The target was a thioredoxin domain-containing protein from Pseudomonas.

Target sequence: MTLQSVDASTFEAVVLKSSVPVIVLFSDESKKSSKNMTSSLETAAEDQGSKIKVVNKALDKSGPIEKNPAYDVQSAPTTLFFKNGKLERTIVGFYNYSDVFKAWVDELAKA

Starting antibody Fv, each chain numbered sequentially: VH: EVQLVESGGNLVQPGGSLRLSCEVSGFTLSDYRMSWVRQAPGQGLEWLSIIYDEDSIFYAESVKDRFTISRPDSKNTLYLQMNSLRAEDTGTYFCARLEVEIFGGTDVWGQGTTVTVSS VL: DIQMTQSPSSLSASVGDRVTITCQASQDIFDMVNWYQQKPGKAPKLLIYGTSKLHTGVSSKFSGSGSGTHFTLTISSLQPEDIATYYCQQFLSPYRSFGGGTKVEIK

This is the structural model for those sequences.
Amino acid sequence: MTLQSVDASTFEAVVLKSSVPVIVLFSDESKKSSKNMTSSLETAAEDQGSKIKVVNKALDKSGPIEKNPAYDVQSAPTTLFFKNGKLERTIVGFYNYSDVFKAWVDELAKA
Amino acid sequence: EVQLVESGGNLVQPGGSLRLSCEVSGFTLSDYRMSWVRQAPGQGLEWLSIIYDEDSIFYAESVKDRFTISRPDSKNTLYLQMNSLRAEDTGTYFCARLEVEIFGGTDVWGQGTTVTVSS
Amino acid sequence: DIQMTQSPSSLSASVGDRVTITCQASQDIFDMVNWYQQKPGKAPKLLIYGTSKLHTGVSSKFSGSGSGTHFTLTISSLQPEDIATYYCQQFLSPYRSFGGGTKVEIK
Repeated sequence: MTLQSVDASTFEAVVLKSSVPVIVLFSDESKKSSKNMTSSLETAAEDQGSKIKVVNKALDKSGPIEKNPAYDVQSAPTTLFFKNGKLERTIVGFYNYSDVFKAWVDELAKA
Repeated sequence: EVQLVESGGNLVQPGGSLRLSCEVSGFTLSDYRMSWVRQAPGQGLEWLSIIYDEDSIFYAESVKDRFTISRPDSKNTLYLQMNSLRAEDTGTYFCARLEVEIFGGTDVWGQGTTVTVSS
Repeated sequence: DIQMTQSPSSLSASVGDRVTITCQASQDIFDMVNWYQQKPGKAPKLLIYGTSKLHTGVSSKFSGSGSGTHFTLTISSLQPEDIATYYCQQFLSPYRSFGGGTKVEIK
């Protein structure tokens, strides 16, 4: 499945005000590791269904979201977990959706 | 066979600079996360820096702005450029490889190179 | 920054004893702990990753457990080849940190 895209103008509504937990991938489509992480998160989205929302944001290192001191997104891929508008976890780099990473997603998806 | 061989450790005065090298064999350097870890004499391990598979880089606060990790495309070598050296930088410096399948675990270590910072 | 507090700093035990080493994190790190063994004059060696998973070739006498902020490494039957310093390490963030180490000796 293809991940929904967000940008700086839609971030608050789609991510911060979401009624379900949101996973945000900050990506650079020119990077192999971002493509690999996209695949992992597509698998996570399929596995969790409506329990979570998974979205993609193209990395803009000078952008207002990335430069927010609370998030401080410096590289692609970087994945942020949000629940009730609060940042719960930061994951830098690519991980396969299995084992430890799957457990992190399962925990996020819990009511 | 996977090997990491560090070199470049030396005696330097405070304020001086050194460049450490880690030559790798048995794998493609750019496919792995790589790290530098040091150990002062008689002390524990201290993580210094990590470089991810596409050059995303992080530093320990103690060395930020003084040390630079790099791995140029044309070489199978990881570097640590160390500037503004201090007495507390004295120790053995290990180059280390991290494997994605073991979730950030460091599966291969070099034998280390020794840096001494004294006047 | 995530601090890892390791205890005891040293211990001495008899051959065959069960040895337990603990590590406490300054914040919830879930199960994101690795354990390393370092023999004198040698590079560290990975024993346990992800709190409880044995690295390839590591003896099953080593085991790990814990979650949240409290983690343990256990050596089920201490032998002379287990004399070493043991370190925990958190990997929740790219800014890794190690515990201070536990030096294990034979009486």

All structures and binding outcomes described here were computed predictions rather than experimental measurements.

The first variant carried VH Y52F in CDR-H2, where the tyrosine lay against target V92 and G93. Against the starting design, it tied on predicted affinity and was not kept. The phenylalanine retained the V92 contact but not the G93 contact, and VH F103 picked up target F101. The hydroxyl therefore appeared dispensable on this nonpolar patch.

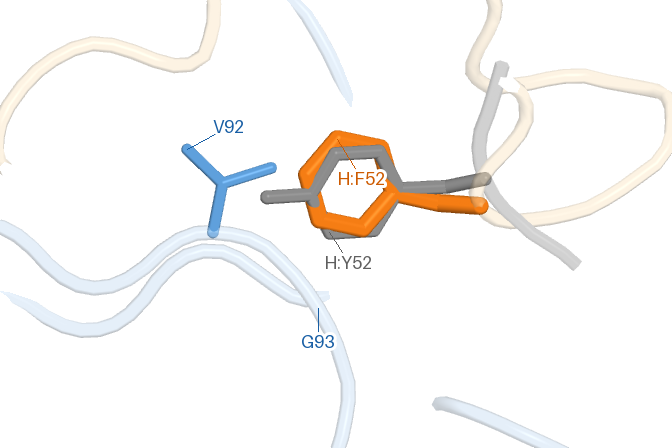
VH Y52F beside target V92 and G93, with the old side chain gray, the new one orange and target residues blue. Here and below, any dashes link polar atoms that lie close in one sampled model; the text follows the consensus of the predictions, so the two can differ.

VH E54I replaced a CDR-H2 glutamate that rested against target K31 and hydrogen-bonded to the K32 and S33 backbone and the S33 side chain. By the model's reckoning, this variant was a weaker binder than the working design, still the starting Fv. It could not be placed reliably, plausibly because isoleucine cannot accept those hydrogen bonds.

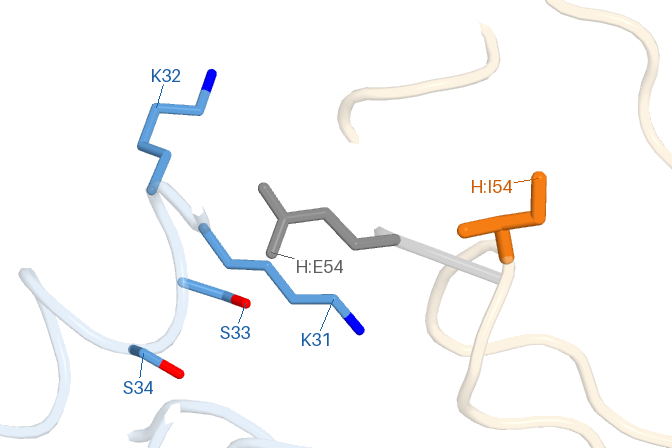
VH E54I, overlaid on the earlier pose, near target K31, K32 and S33.

VH S56R and VL P94R were evaluated together. The CDR-H2 serine had grazed target K31, S75 and A76, while the CDR-L3 proline sat against V92. This binder was predicted to bind far more weakly than the working design. Its pose was uncertain. Crowding, or positive charge near target K31 or V92, may have been responsible, but the mutations could not be judged separately.

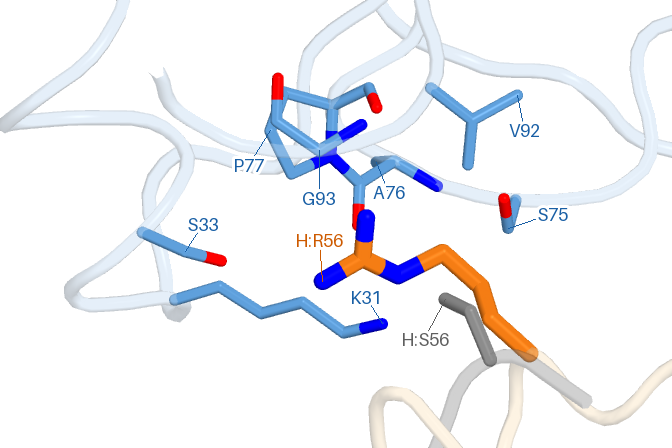
VH S56R, overlaid on the earlier pose, near target K31, S75 and A76.

VH S30W and VH R33F both altered CDR-H1. The serine had no stable target contact, and the arginine hydrogen-bonded to target Y95 and the F94 backbone. Following these mutations, the complex showed improved predicted binding, and this variant became the working design. The tryptophan only brushed target K32, whereas the phenylalanine lay against G93 and F94. VH D53, D55 and E101 gained contacts with target S33, K31 and N96, respectively. A ring may have suited this largely nonpolar loop, although neither mutation was tested alone.

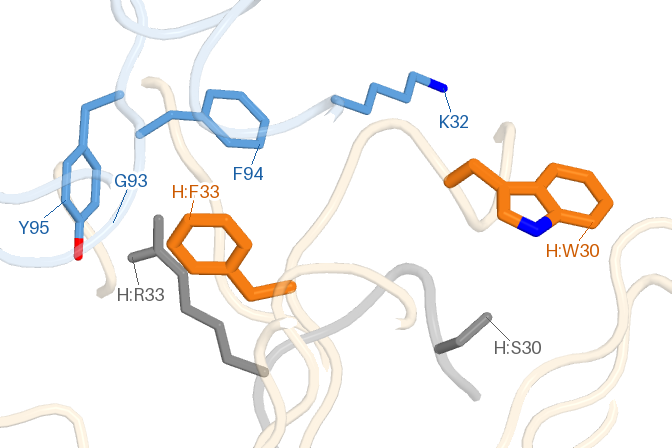
VH R33F and VH S30W with target K32, G93, F94 and Y95.

VL F91G removed a CDR-L3 ring that leaned on target W104. Against the working design, the variant lost on predicted affinity. No dependable pose emerged. Glycine may have left a cavity or loosened the loop.

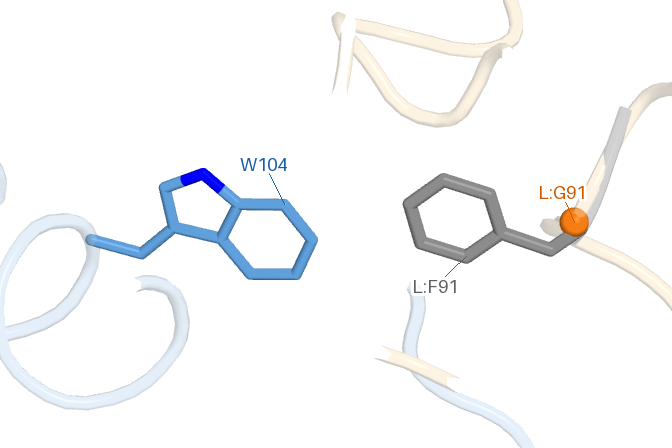
VL F91G beside target W104.

VL F91I exchanged the same W104-facing ring for a branched aliphatic side chain. By the model's reckoning, this variant was about as good a binder as the working design, which remained unchanged. Isoleucine made no lasting target contact. Together with the glycine result, this suggested that hydrophobic bulk supporting the loop mattered more than touching target W104.

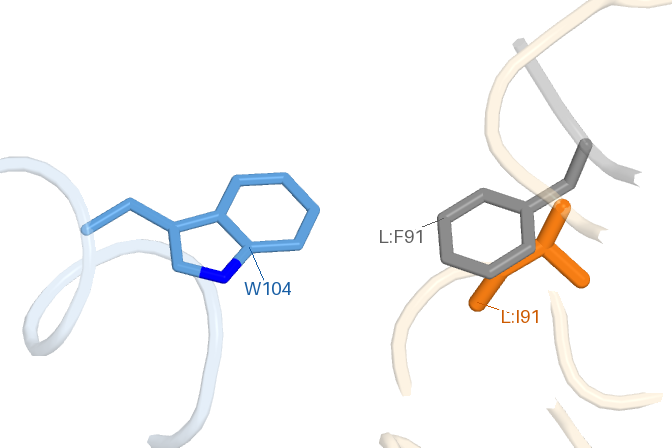
VL F91I beside target W104.

VH G104L was evaluated next, at a CDR-H3 glycine in marginal contact with target Y95. This binder was expected to bind more weakly than the working design. Its placement was unresolved; the loop may have needed glycine's flexibility or lacked room for leucine.

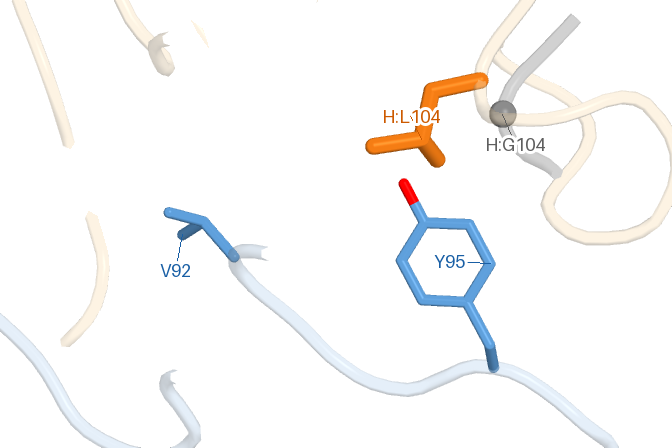
VH G104L near target V92 and Y95.

VH S56R was paired with VL D31E in CDR-L1. The serine now hydrogen-bonded to the target A76 backbone, while the aspartate formed a salt bridge with R89 and both touched and hydrogen-bonded to W104. Following these mutations, the complex showed severely impaired predicted binding. The model did not settle on a pose. A second large loss involving VH S56R cast suspicion on arginine there, but the longer glutamate could also have disturbed the aspartate's contacts.

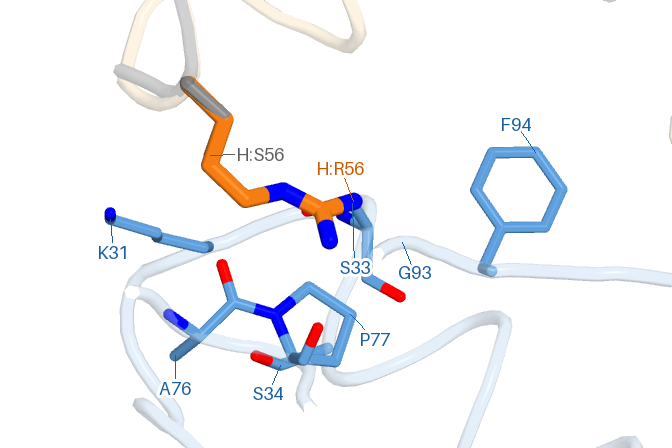
VH S56R, overlaid on the earlier pose, near target K31, S33, A76 and P77.

VL F30K replaced a CDR-L1 phenylalanine lying across target E88 and R89. Against the working design, the variant won on predicted affinity and was carried forward. The lysine hydrogen-bonded to the target E88 backbone. A flexible, positive side chain probably suited the polar surface around this glutamate better than a ring did.

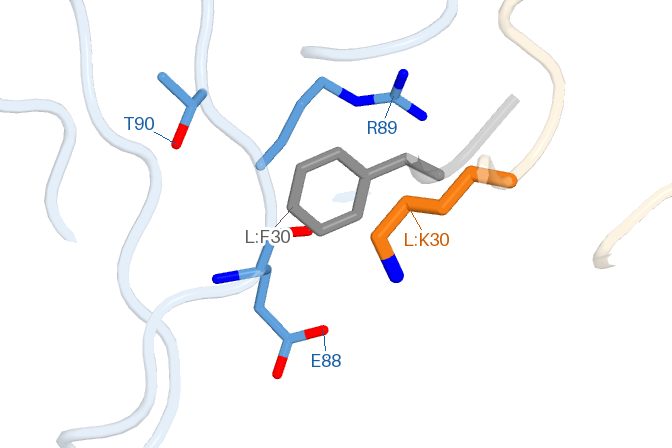
VL F30K with target E88, R89 and T90.

VH S56T was combined with the framework mutation VL Y49K. The serine bonded to the target A76 backbone; the tyrosine hydrogen-bonded to D99 and covered D99 and V100. By the model's reckoning, this variant was a weaker binder than the working design. Threonine contacted target S75 instead, and lysine formed a salt bridge with D99. VH D53 gained a contact with target K31, but VH E101 lost a hydrogen bond to S98 and VL P94 left V92. The salt bridge apparently did not offset the losses, though neither mutation could be singled out.

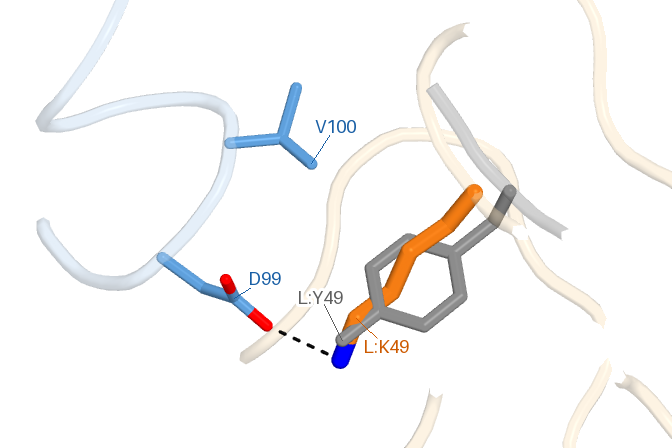
VL Y49K with target D99 and V100.

VH D53S was evaluated at a CDR-H2 aspartate that hydrogen-bonded to target S33. This binder was predicted to bind more strongly than the working design and replaced it. The serine only skimmed target S33, P77, G93 and F94, but neighboring VH E54 regained its hydrogen bonds to K32 and S33. Removing an adjacent, competing carboxylate may have allowed this. The gain came despite the loss of a salt bridge between VH D31 and target K32, and of contacts from VH F33 and VH V100 to target F94.

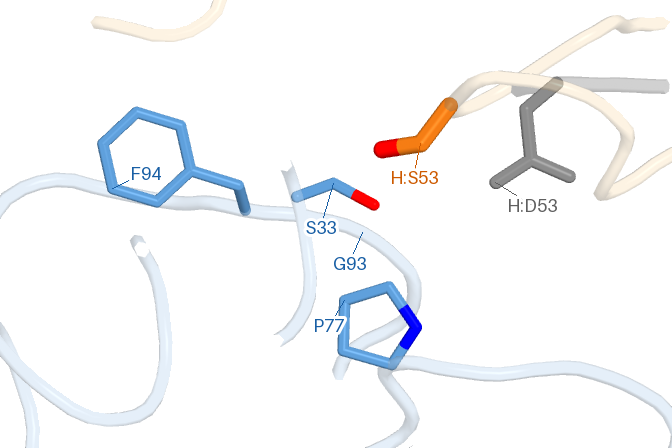
VH D53S, with the old binder overlaid on the new pose, near target S33, P77, G93 and F94.

VL M32D changed a CDR-L1 methionine that rested on target W104. Following this mutation, the complex showed improved predicted binding, and the aspartate was retained. It formed a salt bridge with target R89, and VH F58 gained contact with V92. Charge pairing seemingly outweighed the methionine contact, along with those lost from VH F33, E101 and F103 to target G93, N96 and F101, respectively.

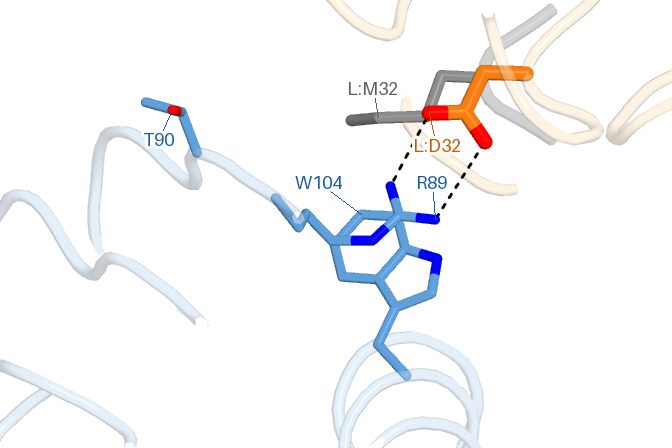
VL M32D with target R89, T90 and W104.

VH F58W enlarged a CDR-H2 ring that lay against target Q74 and V92. Against the working design, the variant lost heavily on predicted affinity. Tryptophan touched the same residues, so the contacts did not explain the loss; a poor fit of the larger ring was one possibility.

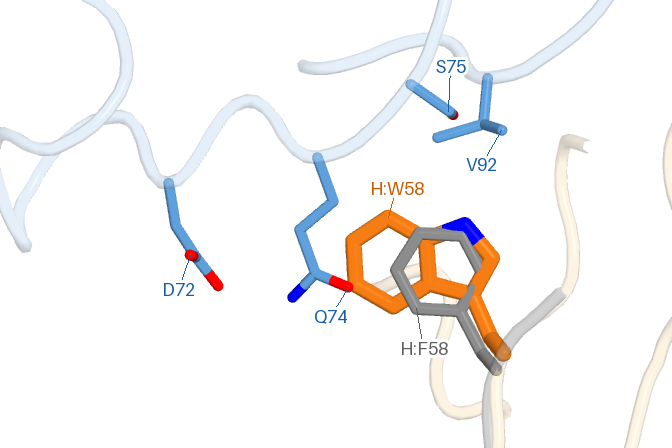
VH F58W with target Q74 and V92.

VL L92Y replaced a CDR-L3 leucine that only just reached target R89 and T90. By the model's reckoning, this variant was a stronger binder than the working design, and it was adopted. The tyrosine hydrogen-bonded to the target E88 backbone, while VL K30 gave up its own bond there. Tyrosine's reach and hydroxyl probably suited this strand better than leucine did.

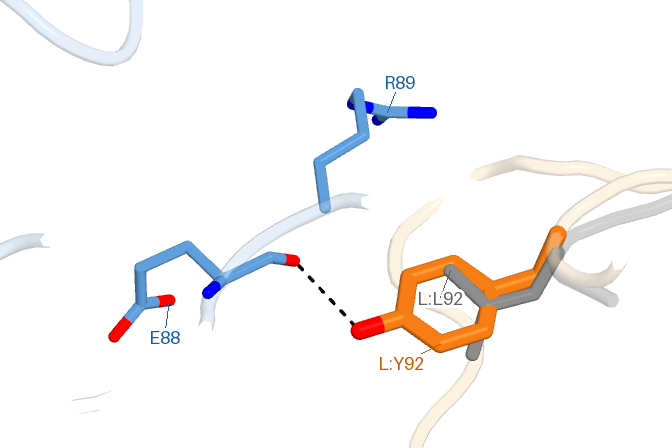
VL L92Y with target E88 and R89.

VH E54D was evaluated, shortening the glutamate that contacted target K31 and hydrogen-bonded to K32 and S33. This binder was predicted to bind far more weakly than the working design. Aspartate instead formed a salt bridge with target K31 and touched P77, and VH S56 lost its bond to the A76 backbone. With the isoleucine result, this implied that both the carboxylate and its reach were needed.

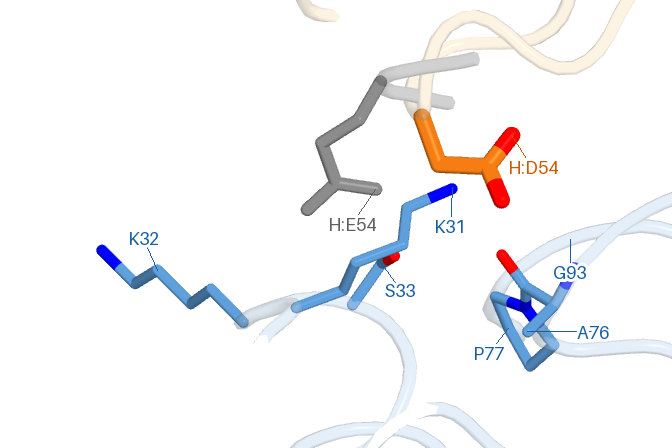
VH E54D with target K31, K32, S33 and P77.

The best design combined VH S30W, R33F and D53S with VL F30K, M32D and L92Y. Its interface was confidently modelled, and its predicted binding was far stronger than that of the starting Fv.

Final sequence: VH: EVQLVESGGNLVQPGGSLRLSCEVSGFTLWDYFMSWVRQAPGQGLEWLSIIYSEDSIFYAESVKDRFTISRPDSKNTLYLQMNSLRAEDTGTYFCARLEVEIFGGTDVWGQGTTVTVSS VL: DIQMTQSPSSLSASVGDRVTITCQASQDIKDDVNWYQQKPGKAPKLLIYGTSKLHTGVSSKFSGSGSGTHFTLTISSLQPEDIATYYCQQFYSPYRSFGGGTKVEIK

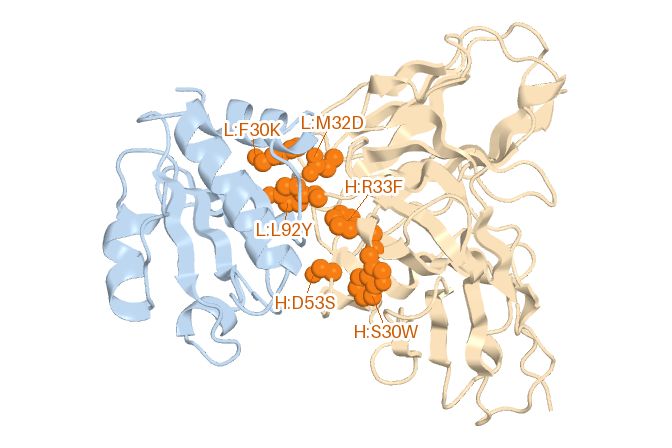
The final complex, with the target pale blue, the binder pale orange and side chains differing from the start shown as orange spheres.

Overall, the predictions favored polar anchors around a nonpolar center. Target K32 and S33 called for glutamate at VH 54, preferably beside a small, neutral residue at VH 53, while serine at VH 56 hydrogen-bonded to target S75 and A76. Target E88 and R89 favored complementary charges, with VL K30 and VL D32 forming their respective salt bridges in the final model, and VL Y92 bonding to the E88 backbone. In the center, VH Y52, VH F58 and VL P94 covered target V92; VH F33 and VH V100 met target Y95; and VH F103 and VL F91 met target W104. Phenylalanine was tolerated at VH 52, as was isoleucine at VL 91.

The predictions disfavored a shorter or nonpolar side chain at VH 54, tryptophan at VH 58, leucine at VH 104 and glycine at VL 91. Replacing VH S56 was also unfavorable, though it was tested only alongside other mutations. New salt bridges did not raise predicted affinity when they displaced established hydrogen bonds at target S33 or D99.